# Mutating a helical minibinder against an ester cyclase

The surface covered by the binder on its target, an ester cyclase from Alphaproteobacteria, was a largely hydrophobic stretch of helices and loops that included the C-terminal tail. The 67-residue minibinder lay across it with two helices. All structures and binding effects described here were computed, and none was measured.

Target sequence: MTAMSTAQPTKDDELATIWGKWIAMCNGDLAIAGQIIAPDYKLHMSPLGGEDLSIYAGPDGMAGWIGQLHAAIDPFVFEVQVQPLFGEGMIAGRWLASGTYKGGFPGAKAKPGTAIRFAGADFLRVENGKVREYWLSADQLDLLRQLGMMG

Starting binder sequence: SKKKKKAFYLFFAAMLLYQAKEILKNLVERIESGDGSVSEEEIREALRQAYELIDSAIEILREVANS

A model of the two together, with the target as the first chain:
């Protein structure tokens, strides 16, 4: 009797699946946060970086953060700009975010309807099939200028 | 929901203030290096940008304090 081999998803296949869900979550499918984010997930966001962002810890925290962005910018769309790289449980991907400012954000001098366009890079550490840690490097000066916060 | 909205505003204000601090820190470091690499136009623009960032952060903080 001849043994039949079966294919198993590679680590890269797993990471690619997580990356696709990550982008869909950023695009507003907030229920995905509970599927792919670890309960003890840690967010590192420039410029603050570190543990002061613990209010956005875990799946509900991340979903809340994304939801607040979509409340201020609608439509708000994330497109993959550079195909992600995978290695050693890490995902490194670059996106372009674009949309329309809705107005009403405190301190912003831009008019409602102002076009928003900025890019960034996400570094995700995946453990046990879930995103455990996230380093965000966004072109936030572009966003701040577009919102009229830098003159 | 209100608690998360306030937290979002506070984080954004902190981000603005951190960016203003980084602009000023880099400017001070260049001036103190003494190599003459920073122009008057660069100084003026850096100061204006930092001022506007601080102004915007104050507006966010007022919104949080009044809510």
């Amino acid at each position: 009797m001849t043994a039949m081999s079966t294919a198993q998803p590679t680590k890269d296949d797993e990471l690619a699946t997580i990356w696709g869900k990550w982008i869909a979550m950023c695009n507003g499918d907030l229920a995905i946060a509970g599927q792919i984010i670890a309960p003890d997930y840690k967010l590192h966001m420039s410029p603050l970086g570190g543990e002061d962002l613990s209010i956005y810890a875990g799946p509900d925290g991340m979903a809340g953060w994304i939801g607040q962005l979509h409340a201020a910018i609608d439509p708000f769309v994330f497109e993959v700009q550079v195909q992600p790289l995978f290695g050693e449980g890490m995902i490194a991907g670059r996106w372009l975010a674009s949309g329309t400012y809705k107005g009403g954000f405190p301190g912003a001098k831009a008019k409602p309807g102002t076009a928003i366009r900025f890019a960034g890079a996400d570094f995700l550490r995946v453990e046990n099939g879930k995103v455990r840690e996230y380093w965000l490097s966004a072109d936030q000066l572009d966003l701040l200028r577009q919102l009229g916060m830098m003159g | 929901s209100k608690k998360k909205k306030k937290a979002f505003y506070l984080f954004f204000a902190a981000m603005l203030l951190y960016q203003a601090k980084e602009i000023l820190k880099n400017l001070v470091e260049r001036i103190e290096s003494g190599d003459g690499s920073v122009s008057e136009e660069e100084i003026r623009e850096a100061l204006r940008q930092a001022y506007e960032l601080i102004d915007s952060a104050i507006e966010i903080l007022r919104e949080v304090a009044n809510s």

Helix 1 of the binder met the target around P47, Y56, W65, F105 and L144. Helix 2 followed the target's P106–K109 loop and its M149–G151 tail. Each candidate was made from, and compared with, the incumbent, meaning the best design up to that point. Mutations always refer to binder residues.

## 1. S56->A

S56->A pushed predicted binding downward. In helix 2, the serine had donated or accepted a hydrogen bond at the backbone of target G107 and rested against G107 and M149. Alanine lacks the hydroxyl, and the candidate could not be placed reliably on the target. This suggested that the small polar group helped to fasten helix 2 to the loop. The starting design remained the incumbent.

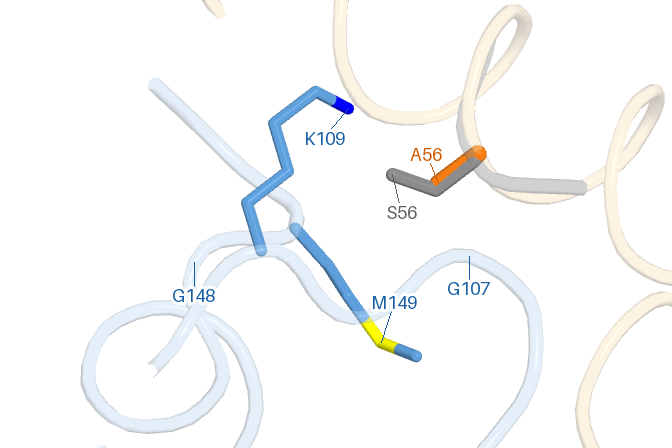
S56->A laid onto the earlier design's pose near target G107, K109 and M149, with the old side chain gray, the new one orange and target residues blue. These views use one predicted model apiece and draw its polar contacts as dashes; some don't hold up in repeat predictions, and the text doesn't count them.

## 2. S56->Q

In brief, the prediction for S56->Q was much worse, and the mutation was dropped. Glutamine can form hydrogen bonds, but it reaches considerably farther than serine, and no dependable binding arrangement emerged. Taken with the alanine result, this implied that the space between target G107 and M149 suited a side chain that was both short and polar.

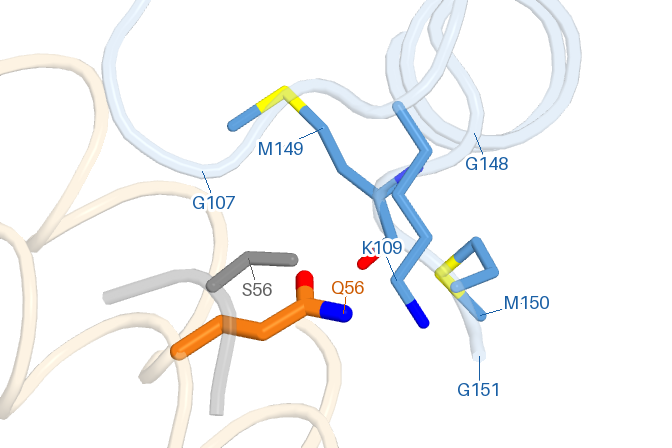
S56->Q beside target G107, K109, M149 and M150.

## 3. F8->Y

After F8->Y, the modelled interface was plausibly far less stable. The helix 1 phenylalanine had nestled among target W65, Q68, L69 and F105, while its backbone hydrogen-bonded to Y56. With tyrosine, the binder's position became uncertain. The added hydroxyl may have been too bulky for this mostly nonpolar pocket, or costly to bury without a partner. F8 was retained.

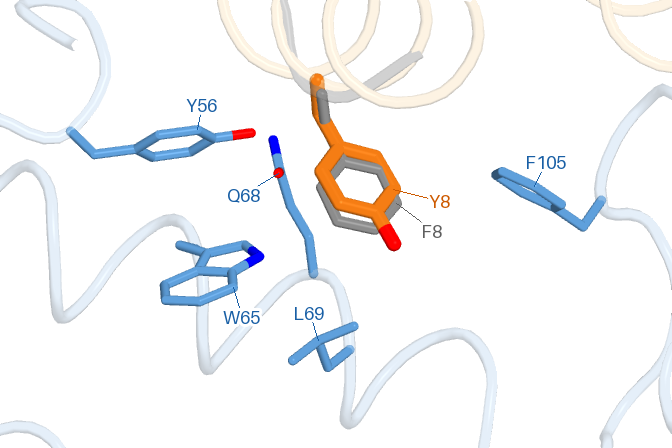
F8->Y among target Y56, W65, Q68, L69 and F105.

## 4. L53->K

L53->K moved predicted binding essentially nowhere and was not adopted. In helix 2, the leucine had touched target M150 and formed a backbone-to-backbone hydrogen bond with M149. Lysine preserved the M150 contact, probably through its aliphatic stem, and bonded to the M150 backbone instead. Several contacts shifted elsewhere, with binder F12 gaining target W65 and losing M149. The exchanges appeared to cancel.

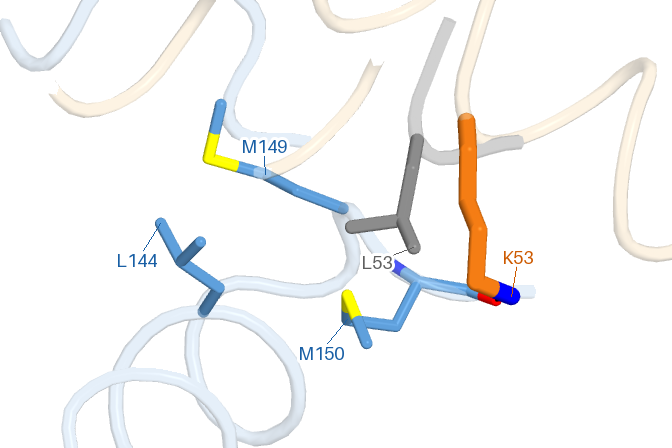
L53->K next to target L144, M149 and M150.

## 5. I60->P

In a word, the computed outcome of I60->P was worse. The isoleucine had leaned on target P106 from helix 2, whereas the proline candidate had no trustworthy placement. Proline lacks the amide hydrogen needed for regular helical bonding, so it may have distorted the helix as well as shrinking the hydrophobic contact. The incumbent stood.

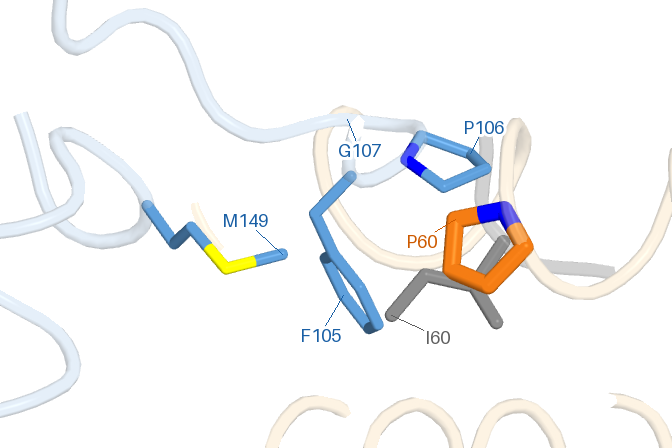
I60->P near target F105, P106, G107 and M149.

## 6. Y9->V and M15->W

With Y9->V and M15->W together, the predicted interface was plausibly much less stable. Both positions lay in helix 1, where Y9 had covered target F105 and P106, and M15 had contacted P47 and Q140. The pair left the binding mode unresolved. Valine removed a broad aromatic surface and tryptophan introduced a large rigid one, but neither was tested alone, so the damage could not be apportioned. Both were discarded.

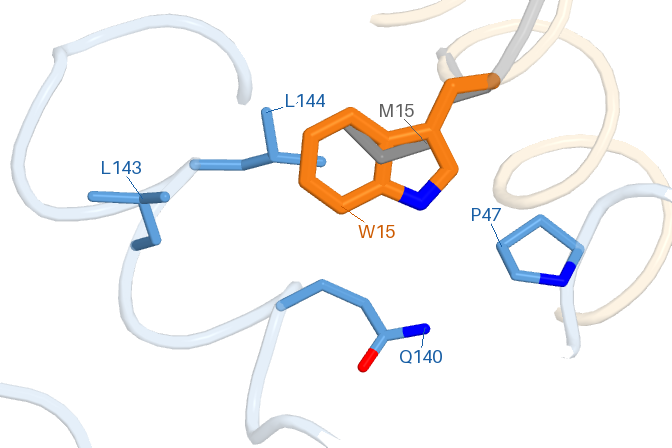
M15->W near target P47, Q140, L143 and L144.

## 7. I60->L

I60->L left predicted binding about where it had been. Leucine maintained the contact with target P106 and extended to F105 and M149. Binder K4 and A7 also gained contacts, but F11, F12 and Y18 each gave some up. Unlike proline, leucine offered a helix-compatible side chain of the original size, which probably explained why it was tolerated. The incumbent kept I60.

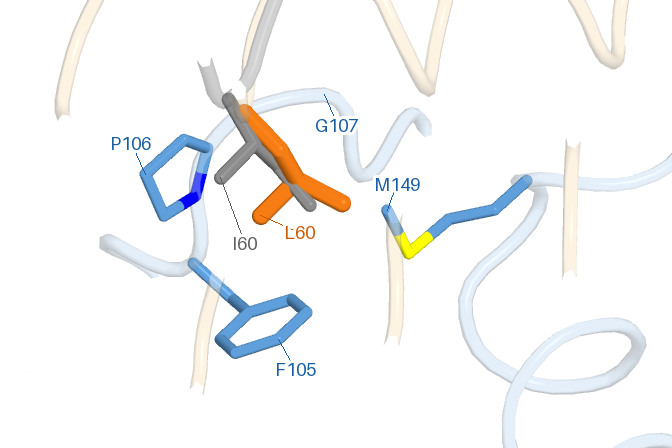
I60->L alongside target F105, P106, G107 and M149.

## 8. Q49->N

Summed up in a word, the prediction for Q49->N was better. In helix 2, the glutamine had simply rested against target M150. Asparagine, shorter by one methylene, preserved that contact and added a hydrogen bond to the backbone of G151, the target's last residue. Binder E52 also replaced its simple contact with G151 by a hydrogen bond to that backbone. The shorter amide appeared better placed to secure the tail, and this candidate became the incumbent.

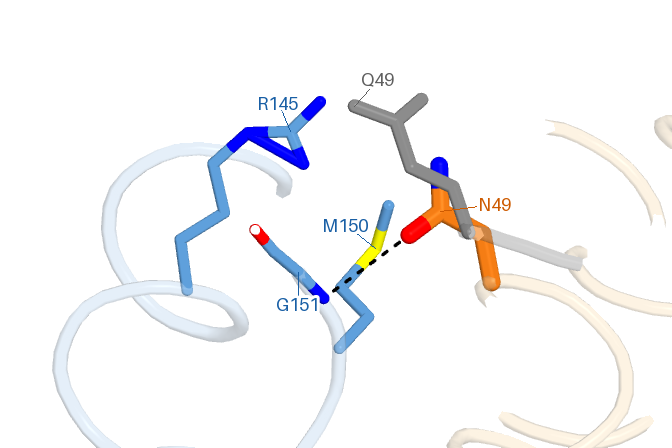
Q49->N near target R145, M150 and G151.

## 9. L16->V

The modelled interface after L16->V was plausibly more stable. The helix 1 leucine had touched target L144 and M149, while valine touched only L144. The gains appeared nearby: binder Q19 formed a hydrogen bond to target Q140, and both Q19 and binder L53 reached L144. A smaller hydrophobic side chain may have let its neighbors settle closer to this target helix. V16 joined N49 in the new incumbent.

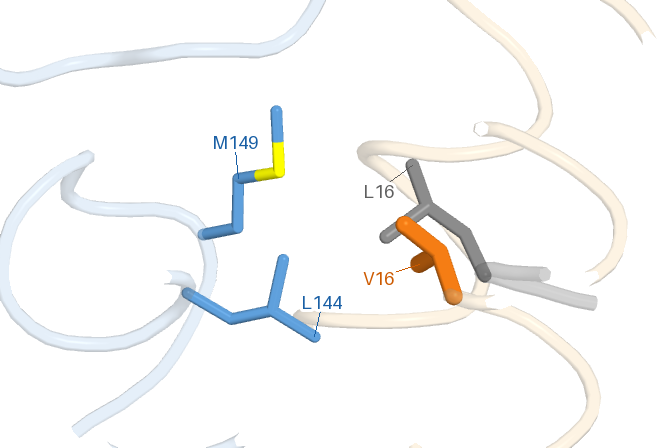
L16->V facing target L144 and M149.

## 10. A7->R

A7->R pushed computed binding neither up nor down. The helix 1 alanine had touched target I55. Arginine hydrogen-bonded to the I55 backbone and lay against Y56, while binder M15 picked up a contact with P47. These interactions brought no net advantage, perhaps because immobilizing a long, flexible side chain carries its own cost. The mutation was not carried forward.

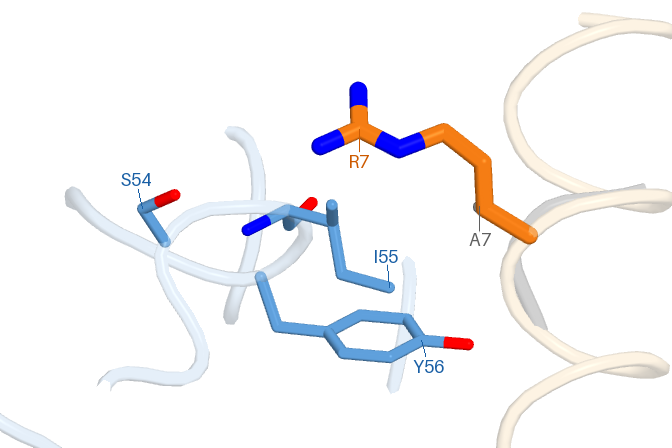
A7->R beside target S54, I55 and Y56.

## 11. K21->Q

The one-word prediction for K21->Q was neutral. Neither lysine nor glutamine made a persistent target contact from this helix 1 position. Removing a positive charge away from the interface evidently mattered little, and the incumbent retained K21.

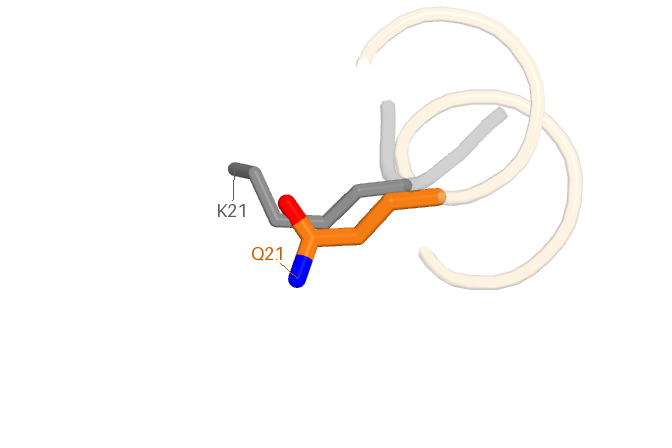
K21->Q, with no target residue close enough to be drawn.

## 12. L53->F

After L53->F, the interface was predicted to be far less stable. In the incumbent, binder L53 contacted target L144, M149 and M150 and shared a backbone hydrogen bond with M149. Phenylalanine touched the same residues and reached L141, but the backbone bond disappeared. Binder N49 also lost its bond to G151, and Q19 lost contact with L141.

Because flexible lysine had been tolerated here in an earlier background, the likely problem was the rigid ring displacing the target's tail. The candidate was set aside.

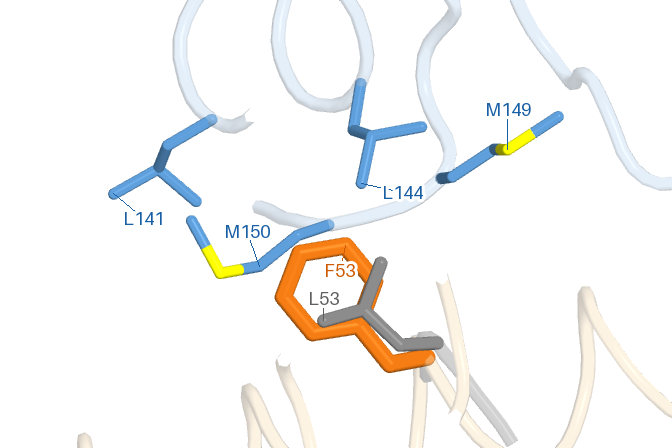
L53->F among target L141, L144, M149 and M150.

## 13. F11->L

F11->L produced no real movement in predicted binding. The helix 1 phenylalanine had contacted target M45, Y56 and W65. Leucine maintained all of these and also touched the target's own L53. An aromatic ring therefore seemed unnecessary at this position, although the incumbent was unchanged.

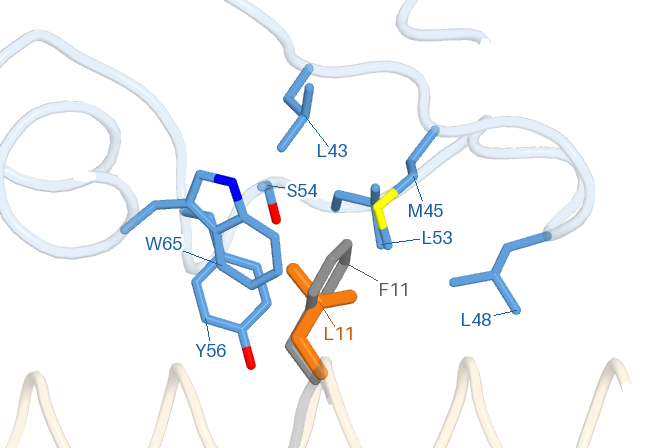
F11->L surrounded by target M45, L48, L53, Y56 and W65.

## 14. F11->M and I60->A

In short, the computed result of F11->M with I60->A was much worse. Methionine held on to target M45 and Y56 and gained target L48 and L53, but lost W65. In helix 2, alanine retained P106 but no longer reached F105, which the incumbent's isoleucine had contacted. Binder K5 also lost target Q68, while the backbone of K4 bonded to it.

Thinner hydrophobic coverage at position 60 would fit the earlier tolerance of leucine there, but the mutations were not separated and either could have been responsible. Neither was kept.

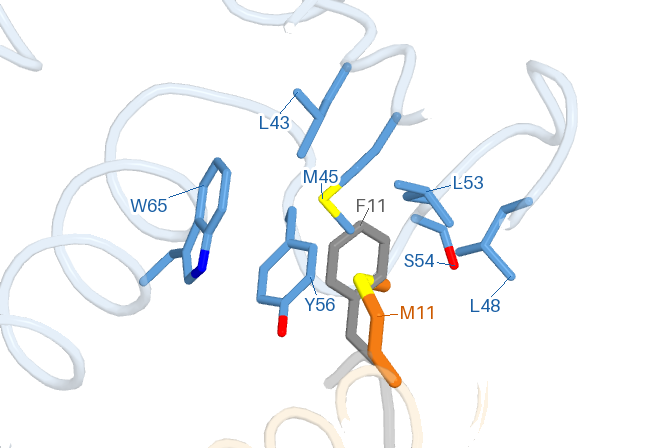
F11->M near target M45, L48, L53, Y56 and W65.

## 15. K4->R

The modelled interface after K4->R was plausibly as stable as before. Near the start of helix 1, the lysine had only grazed target D60, G61 and G64. Arginine lay against D60 and hydrogen-bonded to its backbone. A bond at this peripheral site may have been worth little in competition with water, and the mutation was not adopted.

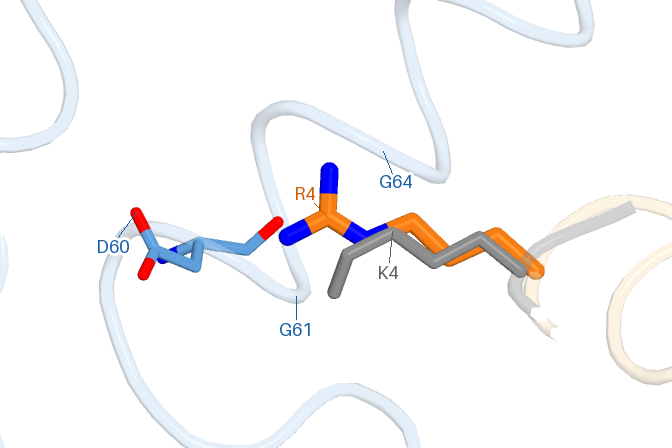
K4->R near target D60, G61 and G64.

## 16. K4->Q and F11->S

Together, K4->Q and F11->S pushed predicted binding upward. Glutamine replaced the lysine's glancing contacts with a hydrogen bond to the backbone of target D60. Serine gave up the phenylalanine's contacts with M45 and W65, but stayed against Y56 and formed a hydrogen bond with it.

A well-placed hydroxyl may have compensated for the lost hydrophobic surface, especially as arginine had made a similar D60 bond without benefit. Neither mutation was tested alone, however, so the credit belonged to the pair. Both entered the incumbent.

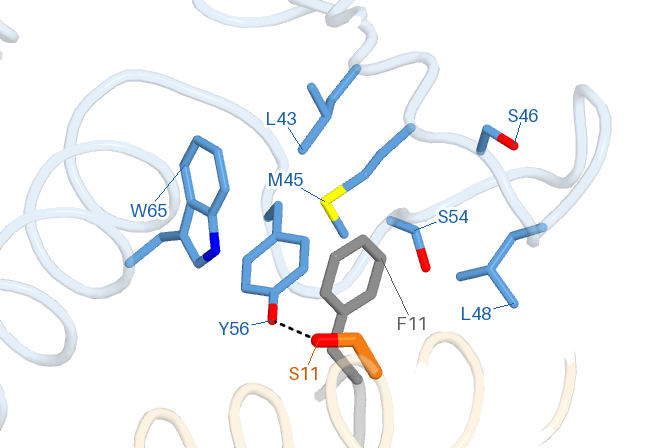
F11->S near target M45, L48, Y56 and W65.

## 17. Q19->V

Put in one word, the prediction for Q19->V was worse. The helix 1 glutamine had hydrogen-bonded to target Q140 while lying along L141 and L144. Valine, shorter and nonpolar, retained only L144. Binder V16 also lost L144, and E52 lost both its M150 contact and its bond to G151. The position seemed to need glutamine's reach and polar tip, so Q19 was retained.

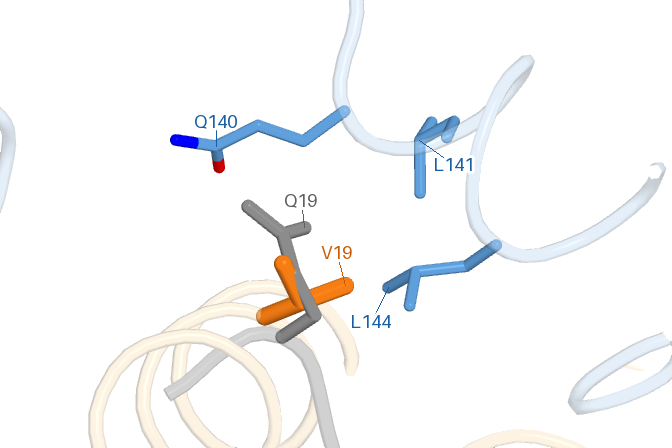
Q19->V beside target Q140, L141 and L144.

## The resulting design

The best design overall was candidate 16, which carried K4->Q, F11->S, L16->V and Q49->N. Its predicted binding was far better than that of the starting design, and its interface was modelled with confidence.

Final binder sequence: SKKQKKAFYLSFAAMVLYQAKEILKNLVERIESGDGSVSEEEIREALRNAYELIDSAIEILREVANS

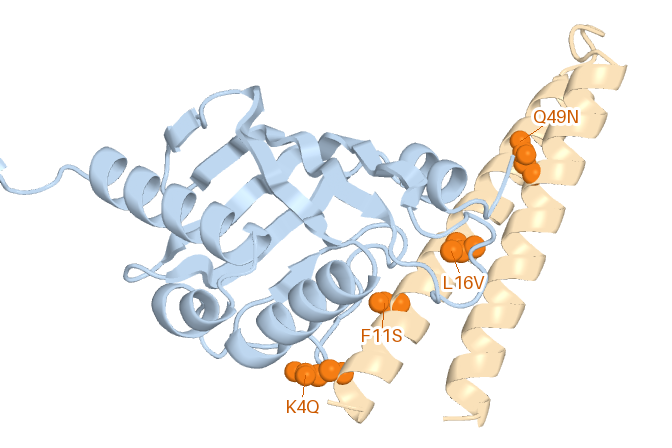
The whole final complex, with the target pale blue, the binder pale orange and the side chains that differ from the start shown as orange spheres.

## What the target wanted from a binder

On helix 1, the predictions favored phenylalanine at position 8, in the pocket formed by target W65, Q68, L69 and F105. Binder Y9, F12 and M15 extended the hydrophobic face across target F105, P106, L144 and M149, although their individual contributions were not isolated. Position 16 did better with compact valine beside target L144, and position 19 with a long amide reaching Q140. Position 11 accepted leucine, while serine bonded to target Y56 was favored in combination with Q4.

On helix 2, the predictions favored hydrogen bonds to the target's loop backbone: from N49 and E52 to G151, from the main chain of binder L53 to M149, and from S56 to G107. Position 53 suited a nonaromatic side chain such as leucine, and position 60 a medium-sized aliphatic one against target F105 and P106.

The changes to avoid were tyrosine at 8, valine at 19, phenylalanine at 53, alanine or glutamine at 56, and proline at 60, along with the pairs V9 with W15 and M11 with A60. Arginine at 4 or 7 added contacts without predicted benefit. Overall, the models favored closely fitted hydrophobic side chains bordered by polar groups of the right length to meet the target's backbone.